Fitting a nanobody to a DUF4943 protein

This site on a DUF4943 domain-containing protein poses a problem of mixed chemistry. Its helices present leucines, alanines and a tyrosine right beside charged side chains, and a nearby loop is just as varied. A binder has to cover the greasy parts without cutting the charges off from water or a partner.

The target sequence is: MKRFVTLCLFGLLCIFSNAQTPRSIDVPLLETDQEKENYLKQLVKNKRNLIGQPASEVYKALKADGFPIRHMSTSTVGPWSQPDGIEYMTGVICFDKTIKEIEATNIAFLVTIELGLWVNDVDFWQNLPKHNWMEYIQKRTGNDIIQDISYVKMRLH

The starting binder, a 121-residue nanobody, is: QVQLVESGGGLVQPGGSLRLSCAASGISIRFARVGWYRQAPGKQRELVARSRALAGANYADSVKGRFTISRDNDKSTVYLQMNSLKPEDTAVYYCNIYYWDDDSNRLEDSWGQGTQVTVSS

A model of the two together, with the target as the first chain:
């Protein structure tokens, strides 16, 4: 797509350039802990708009909103709490910080996305790529339907 | 293909009101960040109002309390209600959508062509 920048100098000559439309210069910024917490409080307040949607839509929306996903893990239940003795994956947890960053700041925000019950797939975890492993988790879980969403403000201590 | 079409601009007296609309096609705005920007002659384009995909809205200090961004996701339409208009609000107003594009595997933006707002007595 060719870009045109319309440089309009009213009272002066309007000059067209080869830029089609101006790009957004406003980078999505959720930089402070307070901004992140305010965002997540509103997200959870409106969670009925997310329940029943595929997880992939939430991952894309978090990225577009500038909420950082810098670490991920899963939530599980069992094996001992389940009558069949099987461990199930129940969802994913998205962290705003890496473990190293949490150690430095003592605070992380965790977005907990409940996706249902699946037998915990040990082969999946053993075969995660060393690079882009979070993208692989997001693709694997992307078609799973959101059952609930919440957040936790975690302190290391 | 994503297309954005703004409407609702025009000439208005100081203190008046306008409501801008932006119709989006080729994408769902439900999970996209949407916003309004403006560019006055001889000035850089500036953010006026932004509505995040999942939660939150932001406003430029110069319009806070006077302008309200809203959206109707079912109609794929973004609005900007502008009240208590001042001559300083004269500009071309642009609708913007910022989204994750699966084909390019990255964040992309799209812009409308703009609608002129002129505040003059």
């Amino acid at each position: 797509m060719k870009r045109f920048v319309t440089l309009c100098l009213f009272g002066l000559l309007c000059i067209f350039s080869n830029a089609q439309t101006p790009r957004s210069i406003d980078v999505p910024l959720l930089e402070t802990d307070q901004e992140k917490e305010n965002y997540l409080k509103q997200l959870v307040k409106n969670k009925r708009n997310l329940i029943g949607q595929p997880a992939s839509e939430v991952y894309k929306a978090l990225k577009a909103d500038g909420f950082p996903i810098r670490h991920m893990s899963t939530s599980t239940v069992g094996p001992w709490s389940q009558p069949d003795g099987i461990e199930y994956m129940t969802g994913v947890i998205c962290f705003d910080k890496t473990i190293k960053e949490i150690e430095a700041t003592n605070i992380a925000f965790l977005v907990t996305i409940e996706l249902g019950l699946w037998v915990n797939d040990v082969d999946f975890w053993q075969n995660l790529p060393k690079h882009n492993w979070m993208e692989y988790i997001q693709k694997r879980t992307g078609n799973d339907i959101i059952q609930d969403i919440s957040y936790v403000k975690m302190r290391l201590h | 293909q994503v297309q954005l079409v703004e409407s609702g601009g025009g000439l208005v007296q100081p203190g008046g009101s306008l409501r801008l609309s932006c119709a989006a096609s080729g994408i769902s705005i439900r999970f996209a960040r949407v916003g309004w920007y403006r560019q006055a002659p001889g000035k850089q384009r500036e953010l006026v109002a932004r509505s995040r995909a999942l939660a939150g809205a932001n406003y430029a200090d110069s319009v806070k309390g006077r302008f309200t961004i809203s959206r109707d996701n079912d109609k794929s339409t973004v609005y900007l209600q502008m009240n208590s208009l001042k001559p300083e609000d004269t500009a071309v107003y642009y609708c913007n959508i910022y989204y994750w594009d699966d084909d390019s595997n990255r964040l992309e933006d799209s812009w409308g062509q703009g609608t002129q707002v002129t505040v003059s007595s």

All the structures and binding outcomes here are computed, and none is measured. Numbering is sequential along each chain, with no antibody scheme.

At the start, the binder's CDR1 loop lays F31 against the target, CDR2 covers target Y39, L43, A61, L62 and D65, and CDR3 reaches target K60, K63 and A64. Each mutant is made from, and compared with, the best design so far, called the template.

1. Does Y98F improve recognition of the target? No, predicted recognition is about the same. In CDR3, Y98 only grazes target A64. Without the hydroxyl, the ring rests on target V27, and binder R33 gains a hydrogen bond to the backbone of target A64. These new contacts bring no clear benefit, so the template keeps Y98.

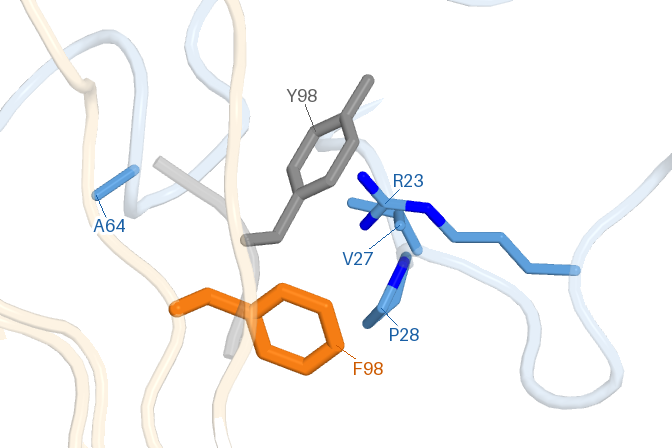
Y98F, with the old side chain in gray, the new one in orange, and target R23, V27, P28 and A64 in blue. Dashes in these pictures mark polar contacts in a single prediction; the discussion ignores those that don't recur across predictions.

2. Does G56L make the binder stickier? No, it is predicted to be less sticky. G56 in CDR2 has no lasting target contact, and the mutant cannot be placed reliably on the target. The loop may need glycine's flexibility or lack room for leucine, but the contacts cannot say. G56 stays.

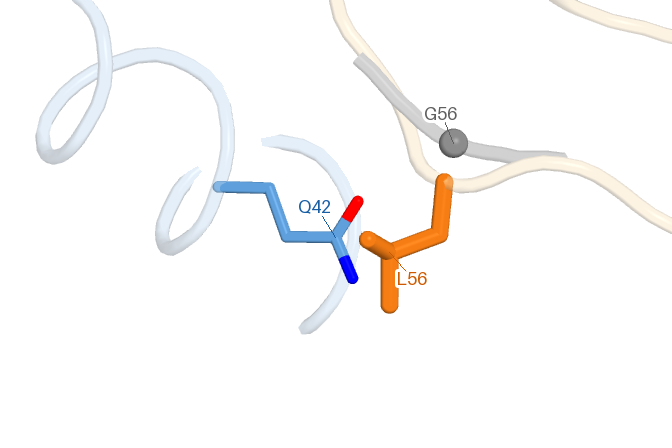
G56L near target Q42, with the mutant laid onto the template's pose.

3. Suppose L54M and N105D are introduced together. What happens to binding? It is expected to weaken. In the template, L54 of CDR2 nestles among target Y39, L43, A61 and L62, while N105 of CDR3 just brushes target E135. The mutant has no dependable bound structure. Methionine may fit the patch less well, or aspartate may repel the glutamate, and neither mutation is kept.

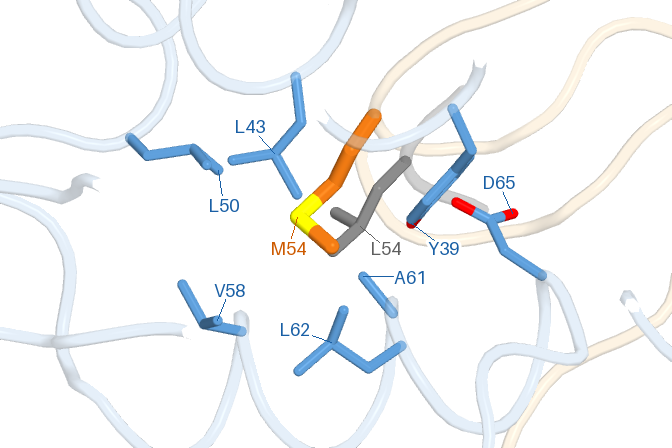
L54M among target Y39, L43, L50, V58, A61, L62 and D65.

4. Is complex formation favoured or disfavoured by F31S? Strongly favoured, in the prediction. The CDR1 phenylalanine lies against target L50, Q53, E57 and A61, whereas serine sits against E57, K60 and A61. Binder L54 now reaches target L50, and binder R30 meets target Q53. A small polar residue plausibly suits these charged neighbours better than a ring and lets the surrounding side chains settle. This mutant becomes the template.

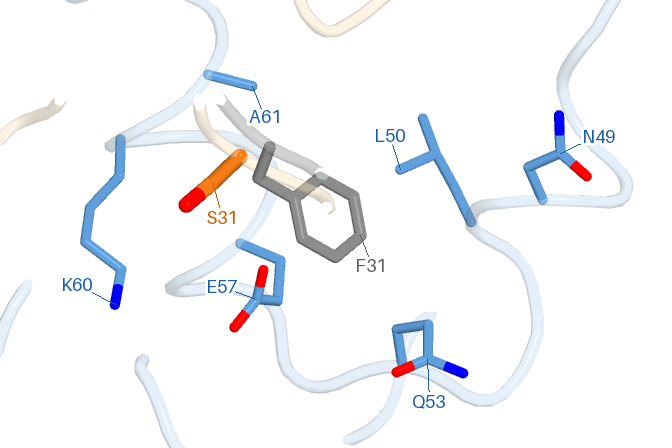
F31S beside target N49, L50, Q53, E57, K60 and A61.

5. Do S28K and R30Q improve recognition? No, modelled recognition hardly changes. In CDR1, S28 hydrogen-bonds to target E57, while lysine finds no steady partner. R30 bonds to the backbone of target N49 and leans on Q53, while glutamine hydrogen-bonds to Q53. Binder S31 gains hydrogen bonds to target E57, perhaps offsetting the losses. The template is unchanged.

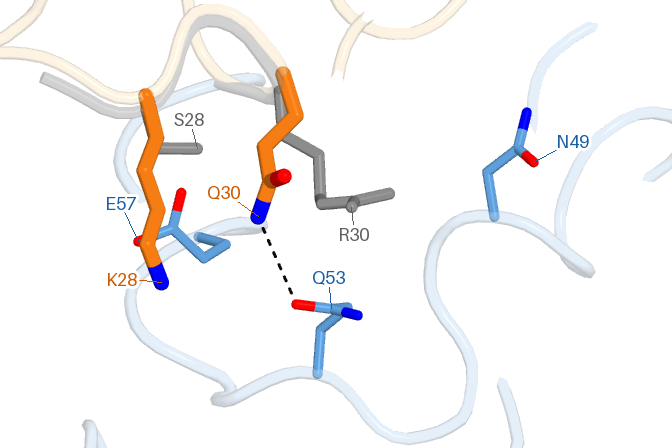
S28K and R30Q with target N49, Q53 and E57.

6. Do S31A and A53V make the binder stickier? No, it is predicted to be far less sticky. Alanine at 31 keeps contact with target K60 but loses E57 and A61. In CDR2, valine retains alanine's contact with target A61 and backbone bond to D65, and also presses against D65. Binder R30 leaves target Q53, and binder L107 leaves target A64. The missing hydroxyl, the added bulk or both could be responsible, and both mutations are dropped.

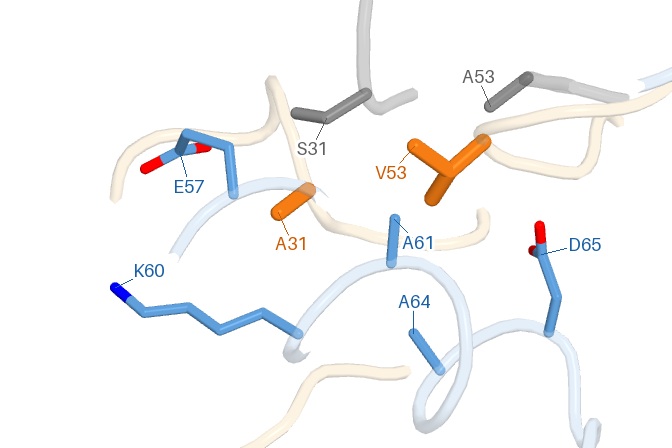
S31A and A53V with target E57, K60, A61, A64 and D65.

7. Suppose the binder carries S31Y and R50K. How does binding respond? It is expected to weaken greatly. Tyrosine touches target E57 and A61 but gives up serine's contact with K60, and lysine in CDR2 loses arginine's faint contact with target P28. The binder shifts, shedding contacts with target Q53, V27 and K63. Returning a ring to position 31 is a likely cause, though this pair alone cannot show it. Neither is kept.

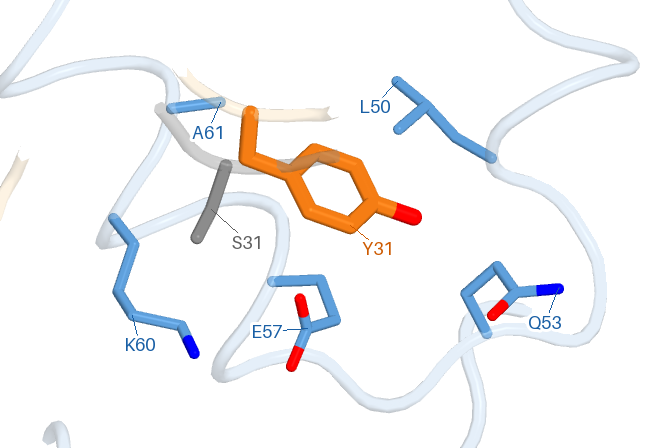
S31Y beside target L50, Q53, E57, K60 and A61.

8. Is complex formation favoured or disfavoured by R50K alone? Neither, as modelled. Lysine rests on target V27 where arginine skims P28, and the salt bridge from binder D102 to target K60 disappears at no evident cost. This points to S31Y as the source of the previous mutant's large loss. The template keeps R50.

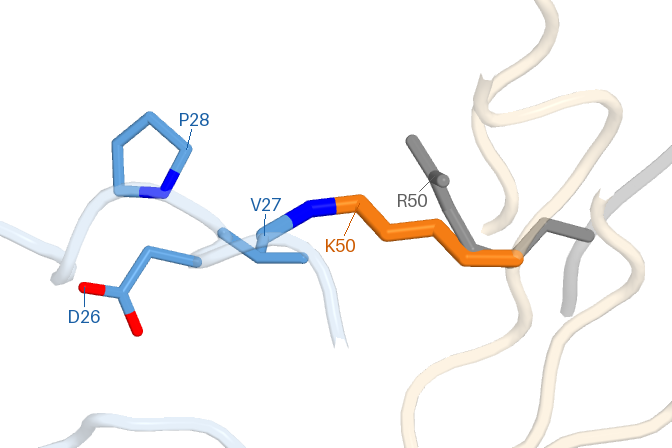
R50K next to target D26, V27 and P28.

9. Does S104R confer better recognition? No, predicted recognition is essentially unaffected. Neither serine nor arginine at this CDR3 position holds a contact with the target, which probably explains the tolerance. The salt bridge between binder D102 and target K60 is again lost, suggesting that it contributes little. The template stays as it is.

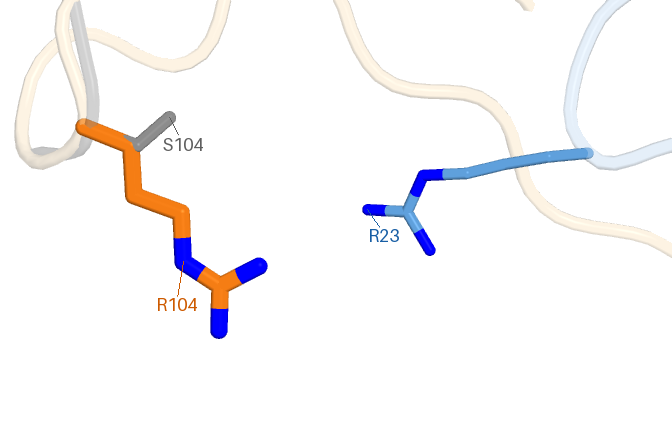
S104R shown with target R23.

10. Does L54F make the binder stickier? No, the modelled binder is less sticky. Leucine fits among target Y39, L43, L50, A61 and L62, with its backbone bonded to D65. Phenylalanine loses Y39 and L62, picks up N49, and bonds its backbone to target N46 instead. Binder A53 and A55 lose their packing on target A61 and Q42, although binder S31 gains hydrogen bonds to target E57. The patch seems to need leucine's shape as well as its greasiness, and L54 stays.

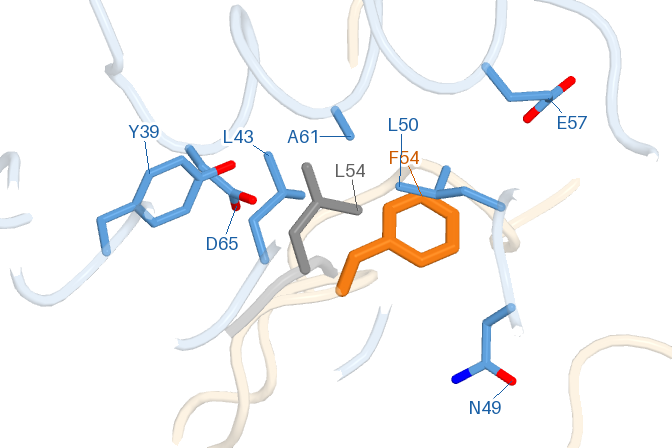
L54F among target Y39, L43, N49, L50, E57, A61 and D65.

11. Suppose R52F and S104R go in together. What happens to binding? It is expected to improve greatly. In CDR2, R52 lies against target Y39 and D65 and hydrogen-bonds to the backbones of P28 and D65. Phenylalanine keeps the packing without those bonds, while position 104 remains free of the target. The binder shifts: its R33 forms a salt bridge with target D26 and its S31 hydrogen-bonds to target E57, while some packing on target V27, Q53 and E57 goes. Since S104R alone changes little, R52F probably drives the gain, perhaps because an aromatic ring suits target Y39. Both mutations enter the template.

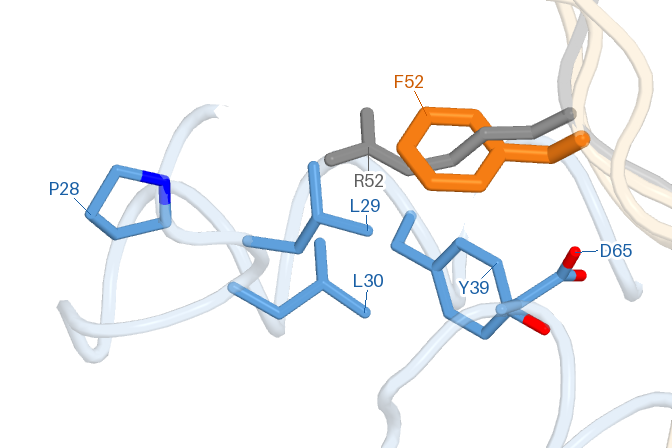
R52F with target P28, L29, L30, Y39 and D65.

12. Is complex formation favoured or disfavoured by F52P with L107N? Disfavoured, by prediction. Proline loses the ring's contact with target Y39 and only skims L29 and D65. In CDR3, asparagine trades leucine's packing on target A64 for a hydrogen bond to the backbone of target K63. The binder moves and gains some packing elsewhere, but its R33 loses its bonds to target D26 and A64. Either mutation could be at fault, and neither is kept.

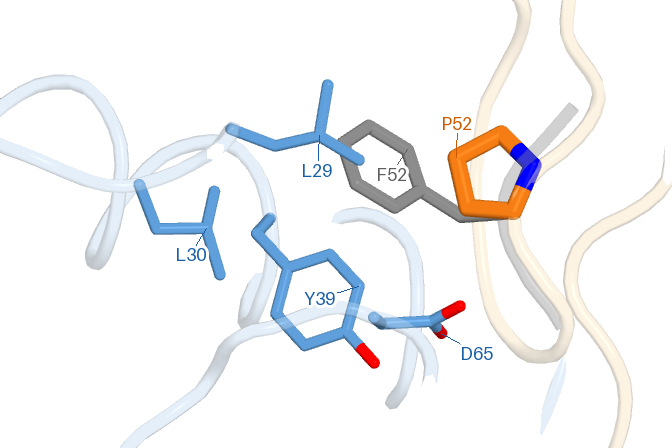
F52P with target L29, L30, Y39 and D65.

13. Does A32L improve recognition? No, predicted recognition worsens sharply. A32 in CDR1 has only a glancing contact with target A64, and leucine makes no steady contact. Binder S31 loses its bond to the backbone of target E57, and binder D102 comes away from target K60. These changes seem small for so large a drop, so the extra bulk may be distorting the loop itself. A32 stays.

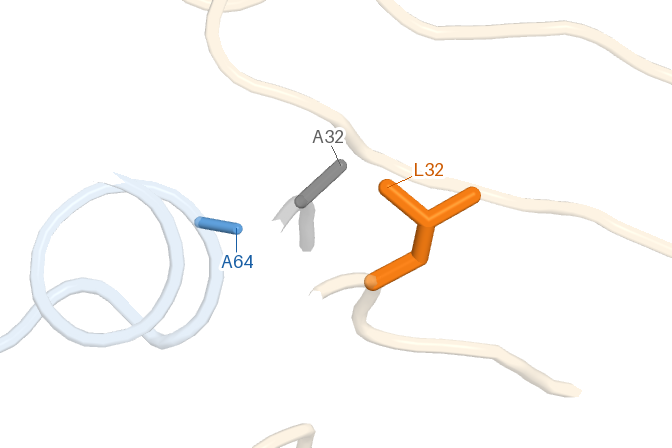
A32L near target A64.

14. Does R50Y make the binder stickier? No, it is modelled as about equally sticky. In this template, R50 forms a salt bridge with target D26 and touches L29, and tyrosine does neither. As the binder shifts, its R33 exchanges target D26, L29 and A64 for P28, and its F52 reaches target L30. The target's loop appears to accept more than one arrangement. The template keeps R50.

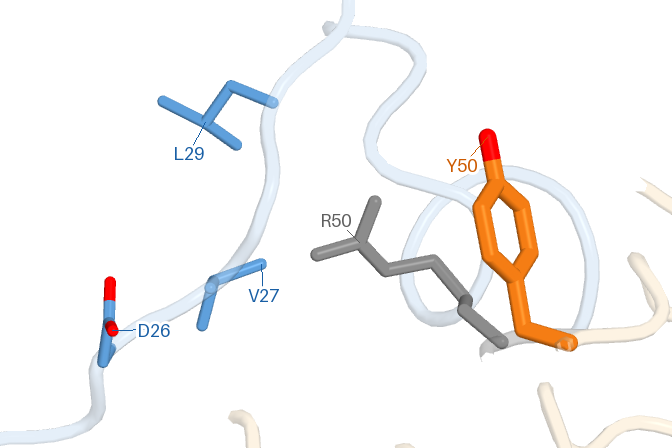
R50Y beside target D26, V27 and L29.

15. Suppose F52P is introduced alone. What becomes of binding? It is expected to weaken. Proline still touches target D65 but loses Y39, and the binder shifts so that its A55 meets target Q42. F52P is therefore enough to cause a loss without L107N, perhaps by removing the aromatic contact or by constraining the CDR2 backbone. F52 stays.

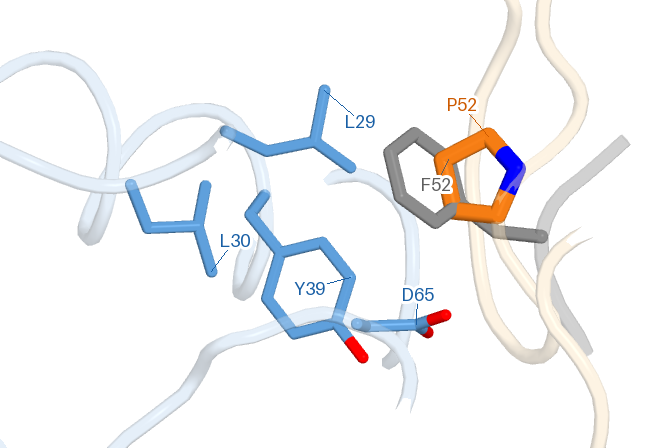
F52P shown against target L29, L30, Y39 and D65.

16. Is complex formation favoured or disfavoured by A32P with W100R? Strongly disfavoured, as computed. In the template, A32 grazes target A64 and W100 of CDR3 lies along target K60 and K63. The mutant yields no trustworthy complex to inspect. Proline may bend CDR1, and arginine would put a positive charge beside those lysines, but the effects cannot be separated. Neither is kept.

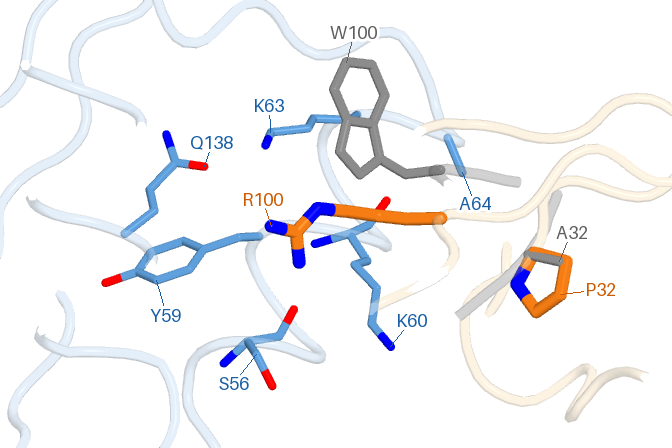
A32P and W100R laid onto the template's pose, with target S56, Y59, K60, K63, A64 and Q138.

The best design overall is mutant 11, which carries F31S, R52F and S104R. It is predicted to bind far better than the starting nanobody, and its interface is modelled with confidence.

Its sequence is: QVQLVESGGGLVQPGGSLRLSCAASGISIRSARVGWYRQAPGKQRELVARSFALAGANYADSVKGRFTISRDNDKSTVYLQMNSLKPEDTAVYYCNIYYWDDDRNRLEDSWGQGTQVTVSS

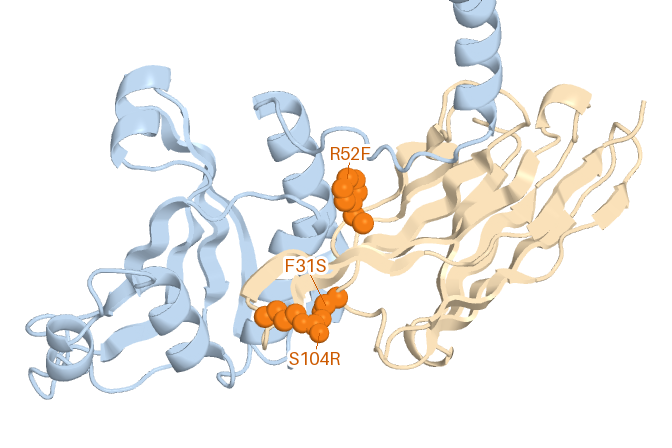
The whole final complex, with the target in pale blue, the binder in pale orange and the side chains that differ from the start as orange spheres.

So what does this target want from a binder? The predictions favour a hydrophobic CDR2 of the proper shape. Phenylalanine at 52 lies against target Y39, leucine at 54 fills the patch formed by target L43, L50, A61 and L62, and the backbones of binder A53 and L54 hydrogen-bond to target D65. In CDR1 they favour small residues: serine at 31, bonding to target E57, and alanine at 32.

Around this centre, binder W100 covers target K60 and K63 and binder L107 covers target A64, though neither is tested alone. Binder R33, Y37 and R50 offer polar partners to target D26. Even so, position 50 tolerates lysine or tyrosine, much as 98 tolerates phenylalanine and 104 arginine.

The predictions argue against an aromatic ring at binder position 31 or 54, leucine's bulk at 32 or 56, and proline at 52. They also favour care with small loop residues, which can matter even when they hardly touch the target.